Biochemist: The starting design is a nanobody against the UPF0212 protein VNG_0879C from Halobacterium salinarum.

Target: MSNYVVAMEAAWLVRDVENSDDAIGVAVSEAGKRLNDQDLDYVEVEAGVTGCPACGEGLDAAFLAANTALVGLVLELTVFNADSDEHAQRIAKSEVGGALRDVPLEVIDVIEDGDAPAEEA

Nanobody: QVQLVESGGGLVQAGGSLRLSCAASGFTFSTYIVNWFRRAPGKEREFVAAIFVSEGVPFYTDSVQGRFTISRDHAKNTVSLQMNSLRPEDTAVYYCAASLGLFFELHGYWGQGTRVTVSA

Predicted starting complex, target first:
């Protein structure tokens, strides 16, 4: 058994916002509140940075149209004593998905705890 | 078996119009975010438009705002991109992609692309 750090993306729809920065702030705040209400306040929430869709370097955490935004959030947690990375992903998705219910979730990375490339220059 | 198939590309003169279509099989777009990306020769792939299918909410990059319209058809399980007032700079291979999030590179389904050439 090992501990795994699991990162997931949540696609968060925010209404009644005028700009991307406000939408990101609302999304992070709303996600944090839902997680805290479910005793999942140890789950880290950040606005995501996509590596691709808009010109590479101009990474957007949100799409904005009129007064509605779609925000990409990165959720990160450690899963303790899992049998495998697949088992860790299932646990993480089940716990966070239970708290966030109607929000689409995708696992985007899984790292076994302590497998950092410390000697890599 | 999951597939996305783009169609509707071709050669068109500047100022003209084309309508691209993306059809999904093996899954339903209903809760997906569907994107159009494009890749011009020698350039990186760039975002063009997206639609959050369940809500019908569209999003566009600045350079196509007002010229392109993304739309959905639930009955046909398709997403379309109407491209008006085309410019030579719009010349690219256009890709349809679908994901439950914004990280299409990692976890999205991608089509093979359809070529659009806009002549001066």

How does it sit on the target?

Structural biologist: It cannot be placed with confidence. All structures and effects here come from computation rather than experiment. Residues are numbered sequentially along each chain, not by an antibody scheme.

Biochemist: What does Phe52Ile/Leu102Asn do in the nanobody's CDR2 and CDR3?

Structural biologist: It is predicted to be deleterious, so the starting design remains the baseline. It removes an aromatic ring and makes a hydrophobic position polar, but neither design has a reliable pose to explain the result.

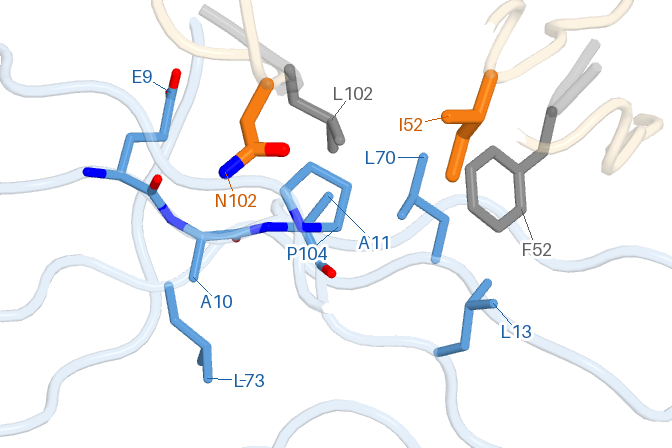
Phe52Ile and Leu102Asn, with old side chains in gray, new ones in orange, and target residues including Glu9, Ala11 and Leu13 in blue. The close-ups each come from a single predicted structure, whose polar contacts are dashed; some don't hold up in repeat predictions, and the text doesn't count them.

Biochemist: And Phe52Leu/Leu100Arg, in the same loops?

Structural biologist: Predicted binding is improved, and this becomes the baseline. A pose emerges with Leu52 against target Leu13 and Pro104. Arg100 lies on target Pro104 and Leu105 and forms a salt bridge with Glu106, although the target's positive Lys93 is close. Either substitution could account for the gain.

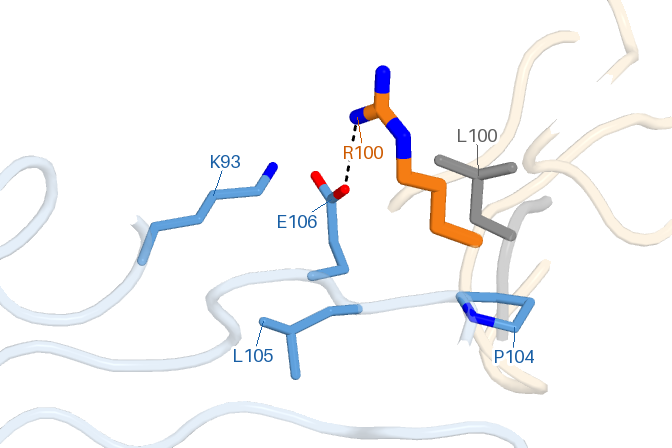
Leu100Arg with target Lys93, Pro104, Leu105 and Glu106.

Biochemist: What about Leu52Trp alone?

Structural biologist: It underperforms in silico and is dropped. Leucine rests on target Leu13 and Pro104, whereas tryptophan leaves the pose uncertain. Its double ring may be too bulky here.

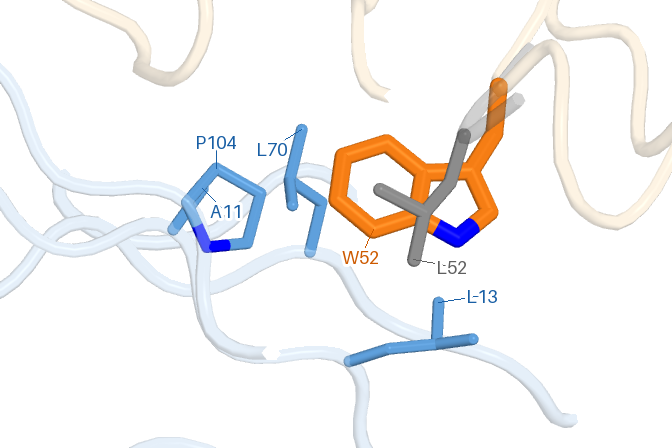
Leu52Trp with target Ala11, Leu13, Leu70 and Pro104.

Biochemist: How does Phe59Met/Gly101Arg fare?

Structural biologist: Predicted binding is greatly reduced. In the baseline, Phe59 in CDR2 covers a largely hydrophobic target patch including Phe63, Ala65 and Leu70, while Gly101 in CDR3 only grazes target Glu9. The variant has no dependable pose; losing the ring or crowding the glycine site could each be responsible.

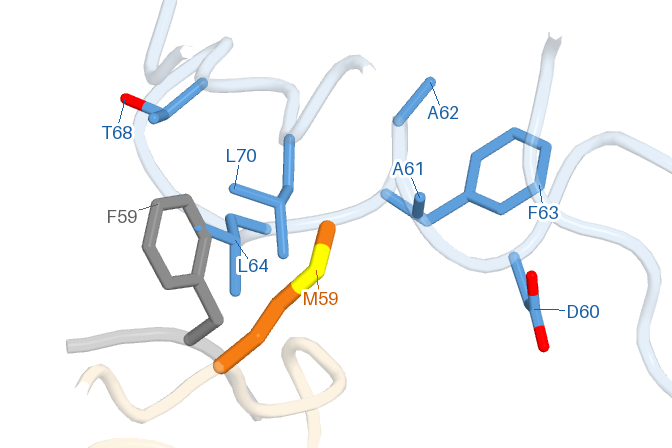
Phe59Met with target Phe63, Leu64, Thr68 and Leu70.

Biochemist: And Ile33Trp/Arg100Tyr?

Structural biologist: That is predicted to be strongly deleterious. It enlarges a CDR1 residue that sits against target Ala11 and Leu70, and removes the charge that pairs with target Glu106. The variant cannot be placed reliably, so the cause stays open.

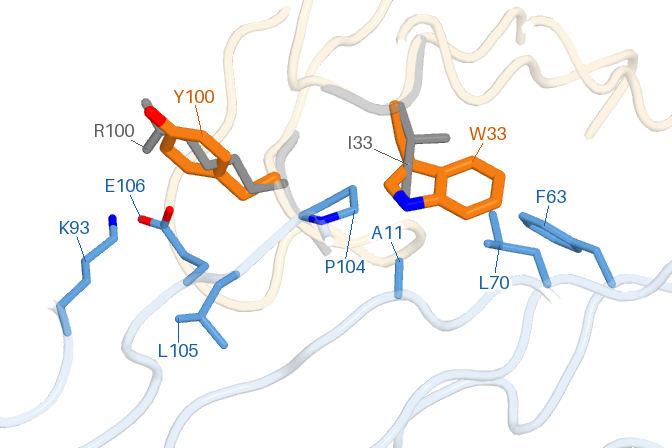
Ile33Trp and Arg100Tyr laid onto the earlier pose, with target Ala11, Leu70, Lys93 and Glu106.

Biochemist: What happens with Ile33Thr/His107Asn?

Structural biologist: It is predicted to bind more weakly, and the baseline stands. Ile33 touches target Ala11 and Leu70, and His107 in CDR3 touches target Ile108. Smaller polar side chains may cover these hydrophobic residues less well, though the new pose is too uncertain to tell.

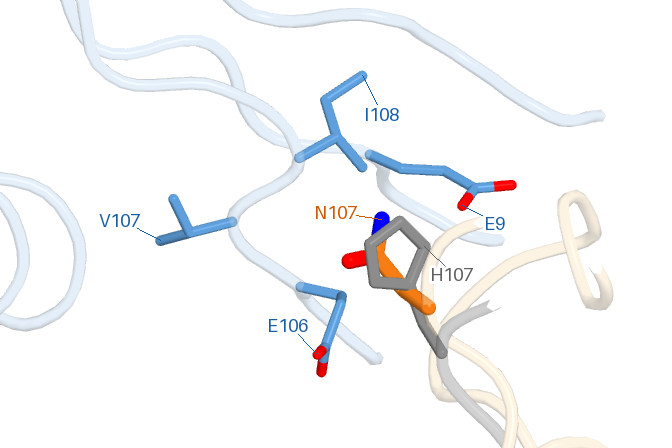
His107Asn with target Glu9, Glu106, Val107 and Ile108.

Biochemist: What about Phe103Arg in CDR3?

Structural biologist: It is predicted to be beneficial and is carried forward. Phenylalanine lies against target Glu9 and Ile108; arginine makes a salt bridge and a backbone hydrogen bond with Glu9. Pairing that acid with a positive charge probably explains the gain. The nanobody's Leu102 also trades target Phe63 for Thr50.

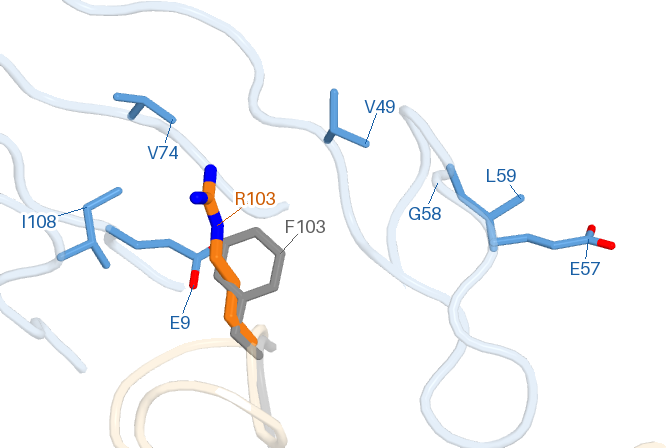
Phe103Arg with target Glu9, Glu57, Val74 and Ile108.

Biochemist: And Arg100Gln/His107Phe?

Structural biologist: It outperforms the baseline in silico and replaces it. Gln100 keeps the contacts with target Pro104 and Leu105, including a backbone hydrogen bond to Leu105, and hydrogen bonds to target Lys93 where arginine brings a like charge. Phe107, like histidine, lies on target Glu106 and Ile108. Less repulsion and a more hydrophobic ring may both help, but their shares are unresolved.

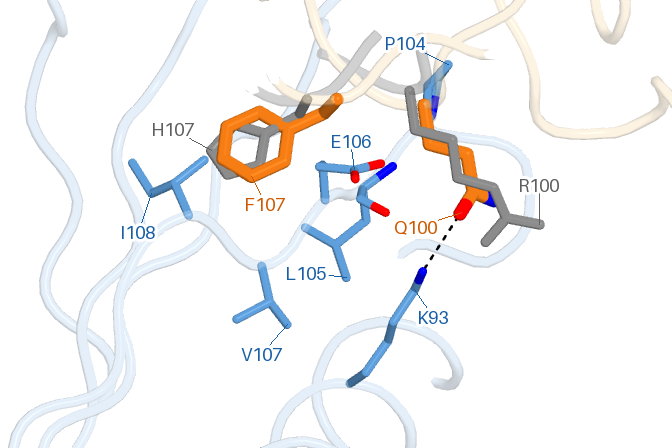
Arg100Gln and His107Phe with target Lys93, Leu105, Glu106 and Ile108.

Biochemist: What does Leu52Tyr/Phe104Tyr do?

Structural biologist: It is predicted to bind more tightly, and both substitutions are kept. Tyr52 retains target Leu13 and Pro104, reaches Ala11 and Leu70, and hydrogen bonds to the Ala11 backbone. Nanobody residue 104 only brushes target Pro53 with either ring. That suggests Tyr52 matters more, although this variant does not isolate it.

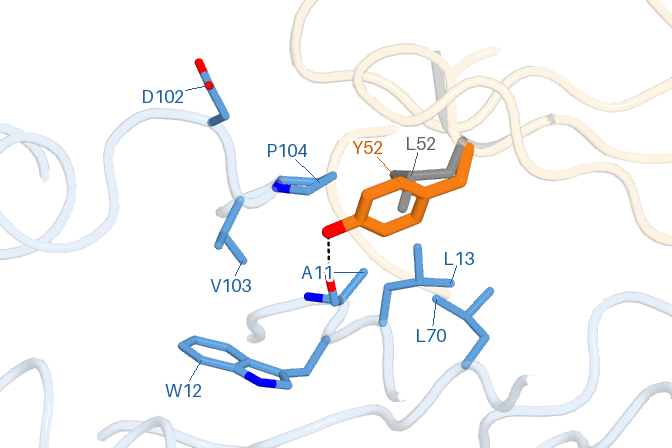
Leu52Tyr with target Ala11, Leu13, Leu70 and Pro104.

Biochemist: How about Gln100Arg/Phe107Arg?

Structural biologist: Predicted binding is reduced. Arg100 gives up the hydrogen bonds to target Lys93 and Glu106 and again puts a positive charge beside that lysine. Arg107 still meets target Glu106 and Ile108 and adds hydrogen bonds to the backbone of Val107 and Ile108, but these apparently do not compensate.

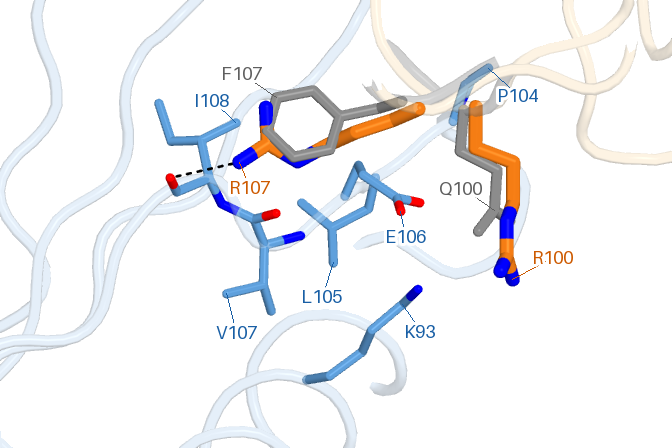
Gln100Arg and Phe107Arg with target Lys93, Glu106, Val107 and Ile108.

Biochemist: And Thr31Tyr/Arg103Phe?

Structural biologist: It underperforms in silico. Tyr31 in CDR1 keeps threonine's contact with target Asp102 and adds a hydrogen bond to it. Phe103 still touches target Glu9, but loses the salt bridge and the contact with Ile108. The lost charge pair is the likelier cause, given the earlier gain from Phe103Arg alone.

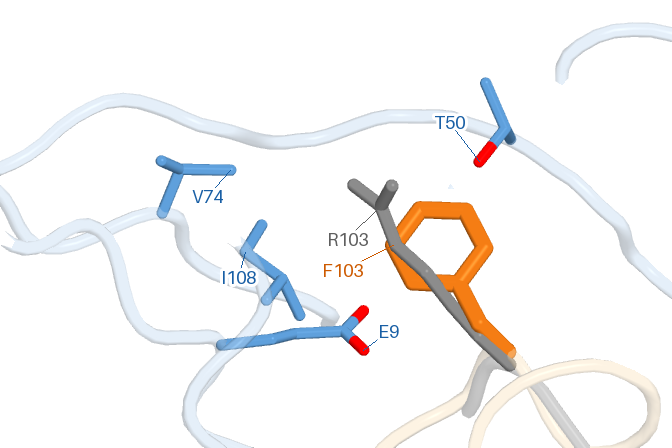
Arg103Phe with target Glu9, Thr50, Val74 and Ile108.

Biochemist: What comes of Ile33Val/Tyr52Phe?

Structural biologist: It is predicted to bind far more weakly. Val33 still touches target Leu70, and Phe52 meets the same residues as tyrosine but lacks the hydroxyl that bonds to the target's Ala11 backbone. That bond looks important, though shortening residue 33 may contribute too.

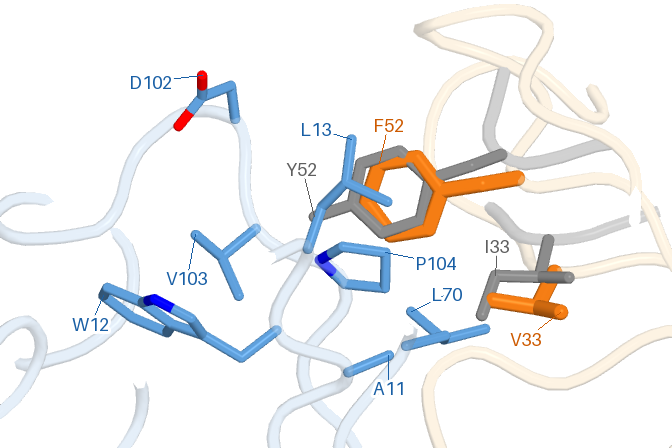
Ile33Val and Tyr52Phe with target Ala11, Leu13, Leu70 and Pro104.

Biochemist: And Phe59Leu/Gln100Trp?

Structural biologist: The pair is predicted to be strongly deleterious, and no clear pose remains. It removes the ring lying on target Leu13, Phe63, Ala65 and Leu70, along with the amide that bonds to target Lys93. Either loss, or tryptophan's bulk, could be to blame.

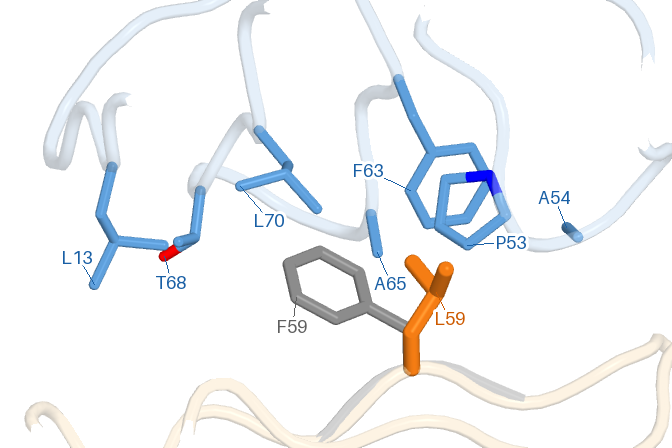
Phe59Leu laid onto the earlier pose, with target Leu13, Phe63, Ala65 and Leu70.

Biochemist: What about Thr31Lys/Leu102His?

Structural biologist: Predicted binding is reduced, so the baseline holds. Lys31 stays on target Asp102 and adds a hydrogen bond to the backbone of target Arg101. His102 keeps leucine's contacts with target Glu9, Ala11 and Leu70, but exchanges Gly72 for Thr50 and Gly51. A polar ring may suit this partly hydrophobic spot less well, but the contacts give no clear explanation.

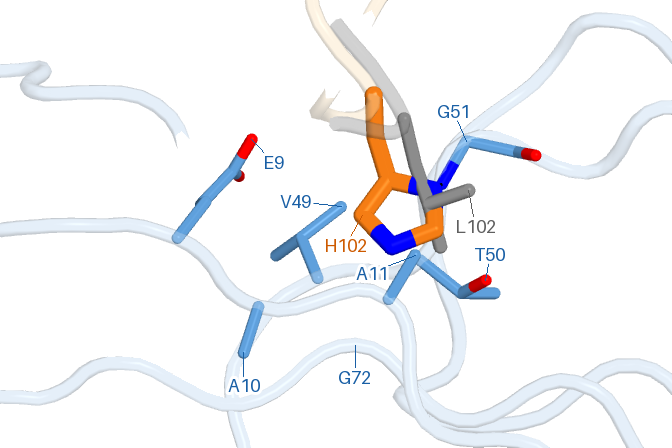
Leu102His with target Glu9, Ala11, Thr50, Gly51 and Gly72.

Biochemist: How does Val57Pro/Gly101His do?

Structural biologist: It underperforms by a wide margin in silico, and its placement is uncertain. In the baseline, Val57 in CDR2 touches target Leu13, and Gly101 makes a backbone hydrogen bond to target Glu106. Proline could distort CDR2, or histidine could crowd the close approach of CDR3.

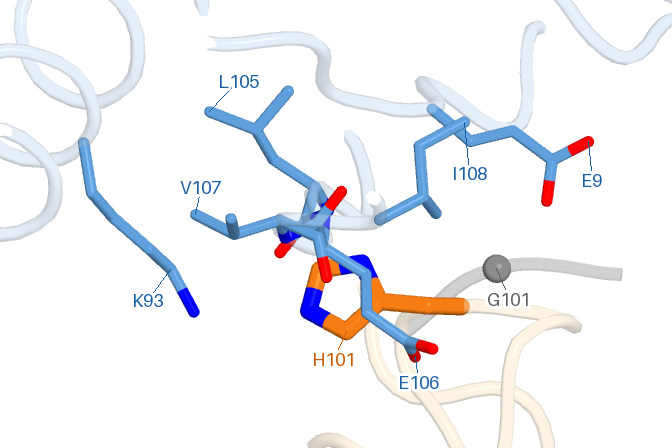
Gly101His laid onto the earlier pose, with target Glu9, Leu105, Glu106 and Ile108.

Biochemist: And Val34Ile/Phe107Arg?

Structural biologist: It is predicted to be deleterious. Residue 34 in CDR1 has no consistent target contact either way. Arg107 keeps target Glu106 and Ile108 and again bonds to the backbone of Val107 and Ile108. Target Glu106 gains a hydrogen bond with nanobody Ser99 and loses one with Gln100. These contacts do not readily explain the decline.

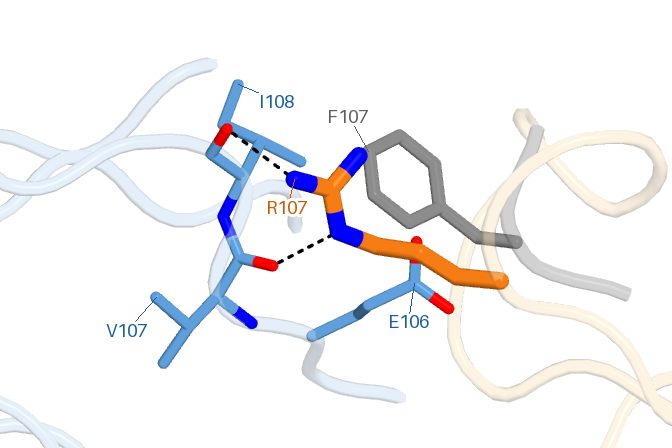
Phe107Arg with target Glu106, Val107 and Ile108.

Biochemist: What does Gln100Asn/Phe107Arg do?

Structural biologist: Predicted binding is sharply reduced. Asn100 only skims target Pro104, Leu105 and Glu106, and glutamine's hydrogen bonds are gone. Arg107 forms a salt bridge with target Glu106, but both it and Arg103 lose target Ile108. Since the other Phe107Arg variants suffer less, asparagine may be too short to hold this part of CDR3 in place.

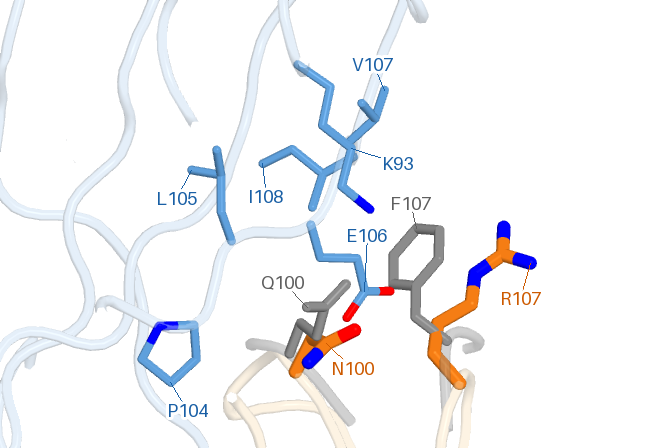
Gln100Asn and Phe107Arg with target Lys93, Leu105, Glu106 and Ile108.

Biochemist: Which design is best overall?

Structural biologist: The one carrying Phe52Tyr/Leu100Gln/Phe103Arg/Phe104Tyr/His107Phe. It far outperforms the starting design in silico, and its interface is modelled with moderate confidence.

Its sequence is: QVQLVESGGGLVQAGGSLRLSCAASGFTFSTYIVNWFRRAPGKEREFVAAIYVSEGVPFYTDSVQGRFTISRDHAKNTVSLQMNSLRPEDTAVYYCAASQGLRYELFGYWGQGTRVTVSA

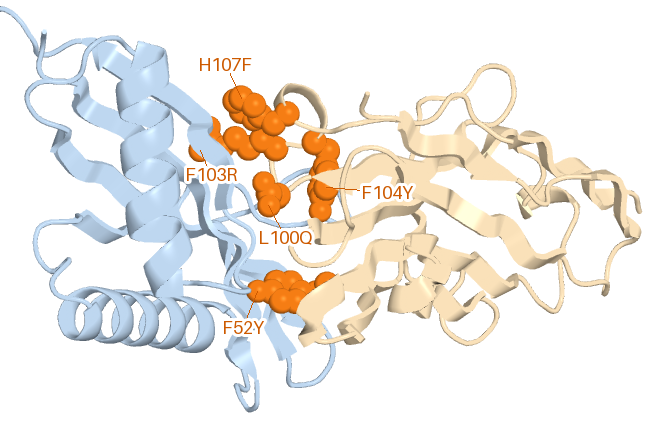
The whole final complex, with the target in pale blue, the nanobody in pale orange, and side chains that differ from the start as orange spheres.

Biochemist: So what does this target want from a binder?

Structural biologist: The predictions favor hydrophobic cover for target Ala11, Leu13, Phe63, Leu70 and Pro104. The nanobody supplies it through Ile33, Val57, Leu102 and the rings of Phe59 and Tyr52, whose hydroxyl also reaches the target backbone. Nearby, nanobody Thr31 and Ser54 meet target Asp102, and Glu55 pairs with target Arg15, although positions 54 and 55 are untested.

In CDR3, they favor a positive charge at 103 for target Glu9, a neutral glutamine at 100 long enough to reach target Lys93, and phenylalanine at 107 over target Ile108. Nanobody residues 100 to 102 add backbone hydrogen bonds, with glycine preferred at 101.

They disfavor tryptophan at 52 and, judging from paired substitutions, losing the Tyr52 hydroxyl or the Phe59 ring, replacing Ile33, proline at 57, aromatics or asparagine at 100, bulk at 101, polar residues at 102 and arginine at 107. Extra hydrogen bonds alone do not guarantee better predicted binding.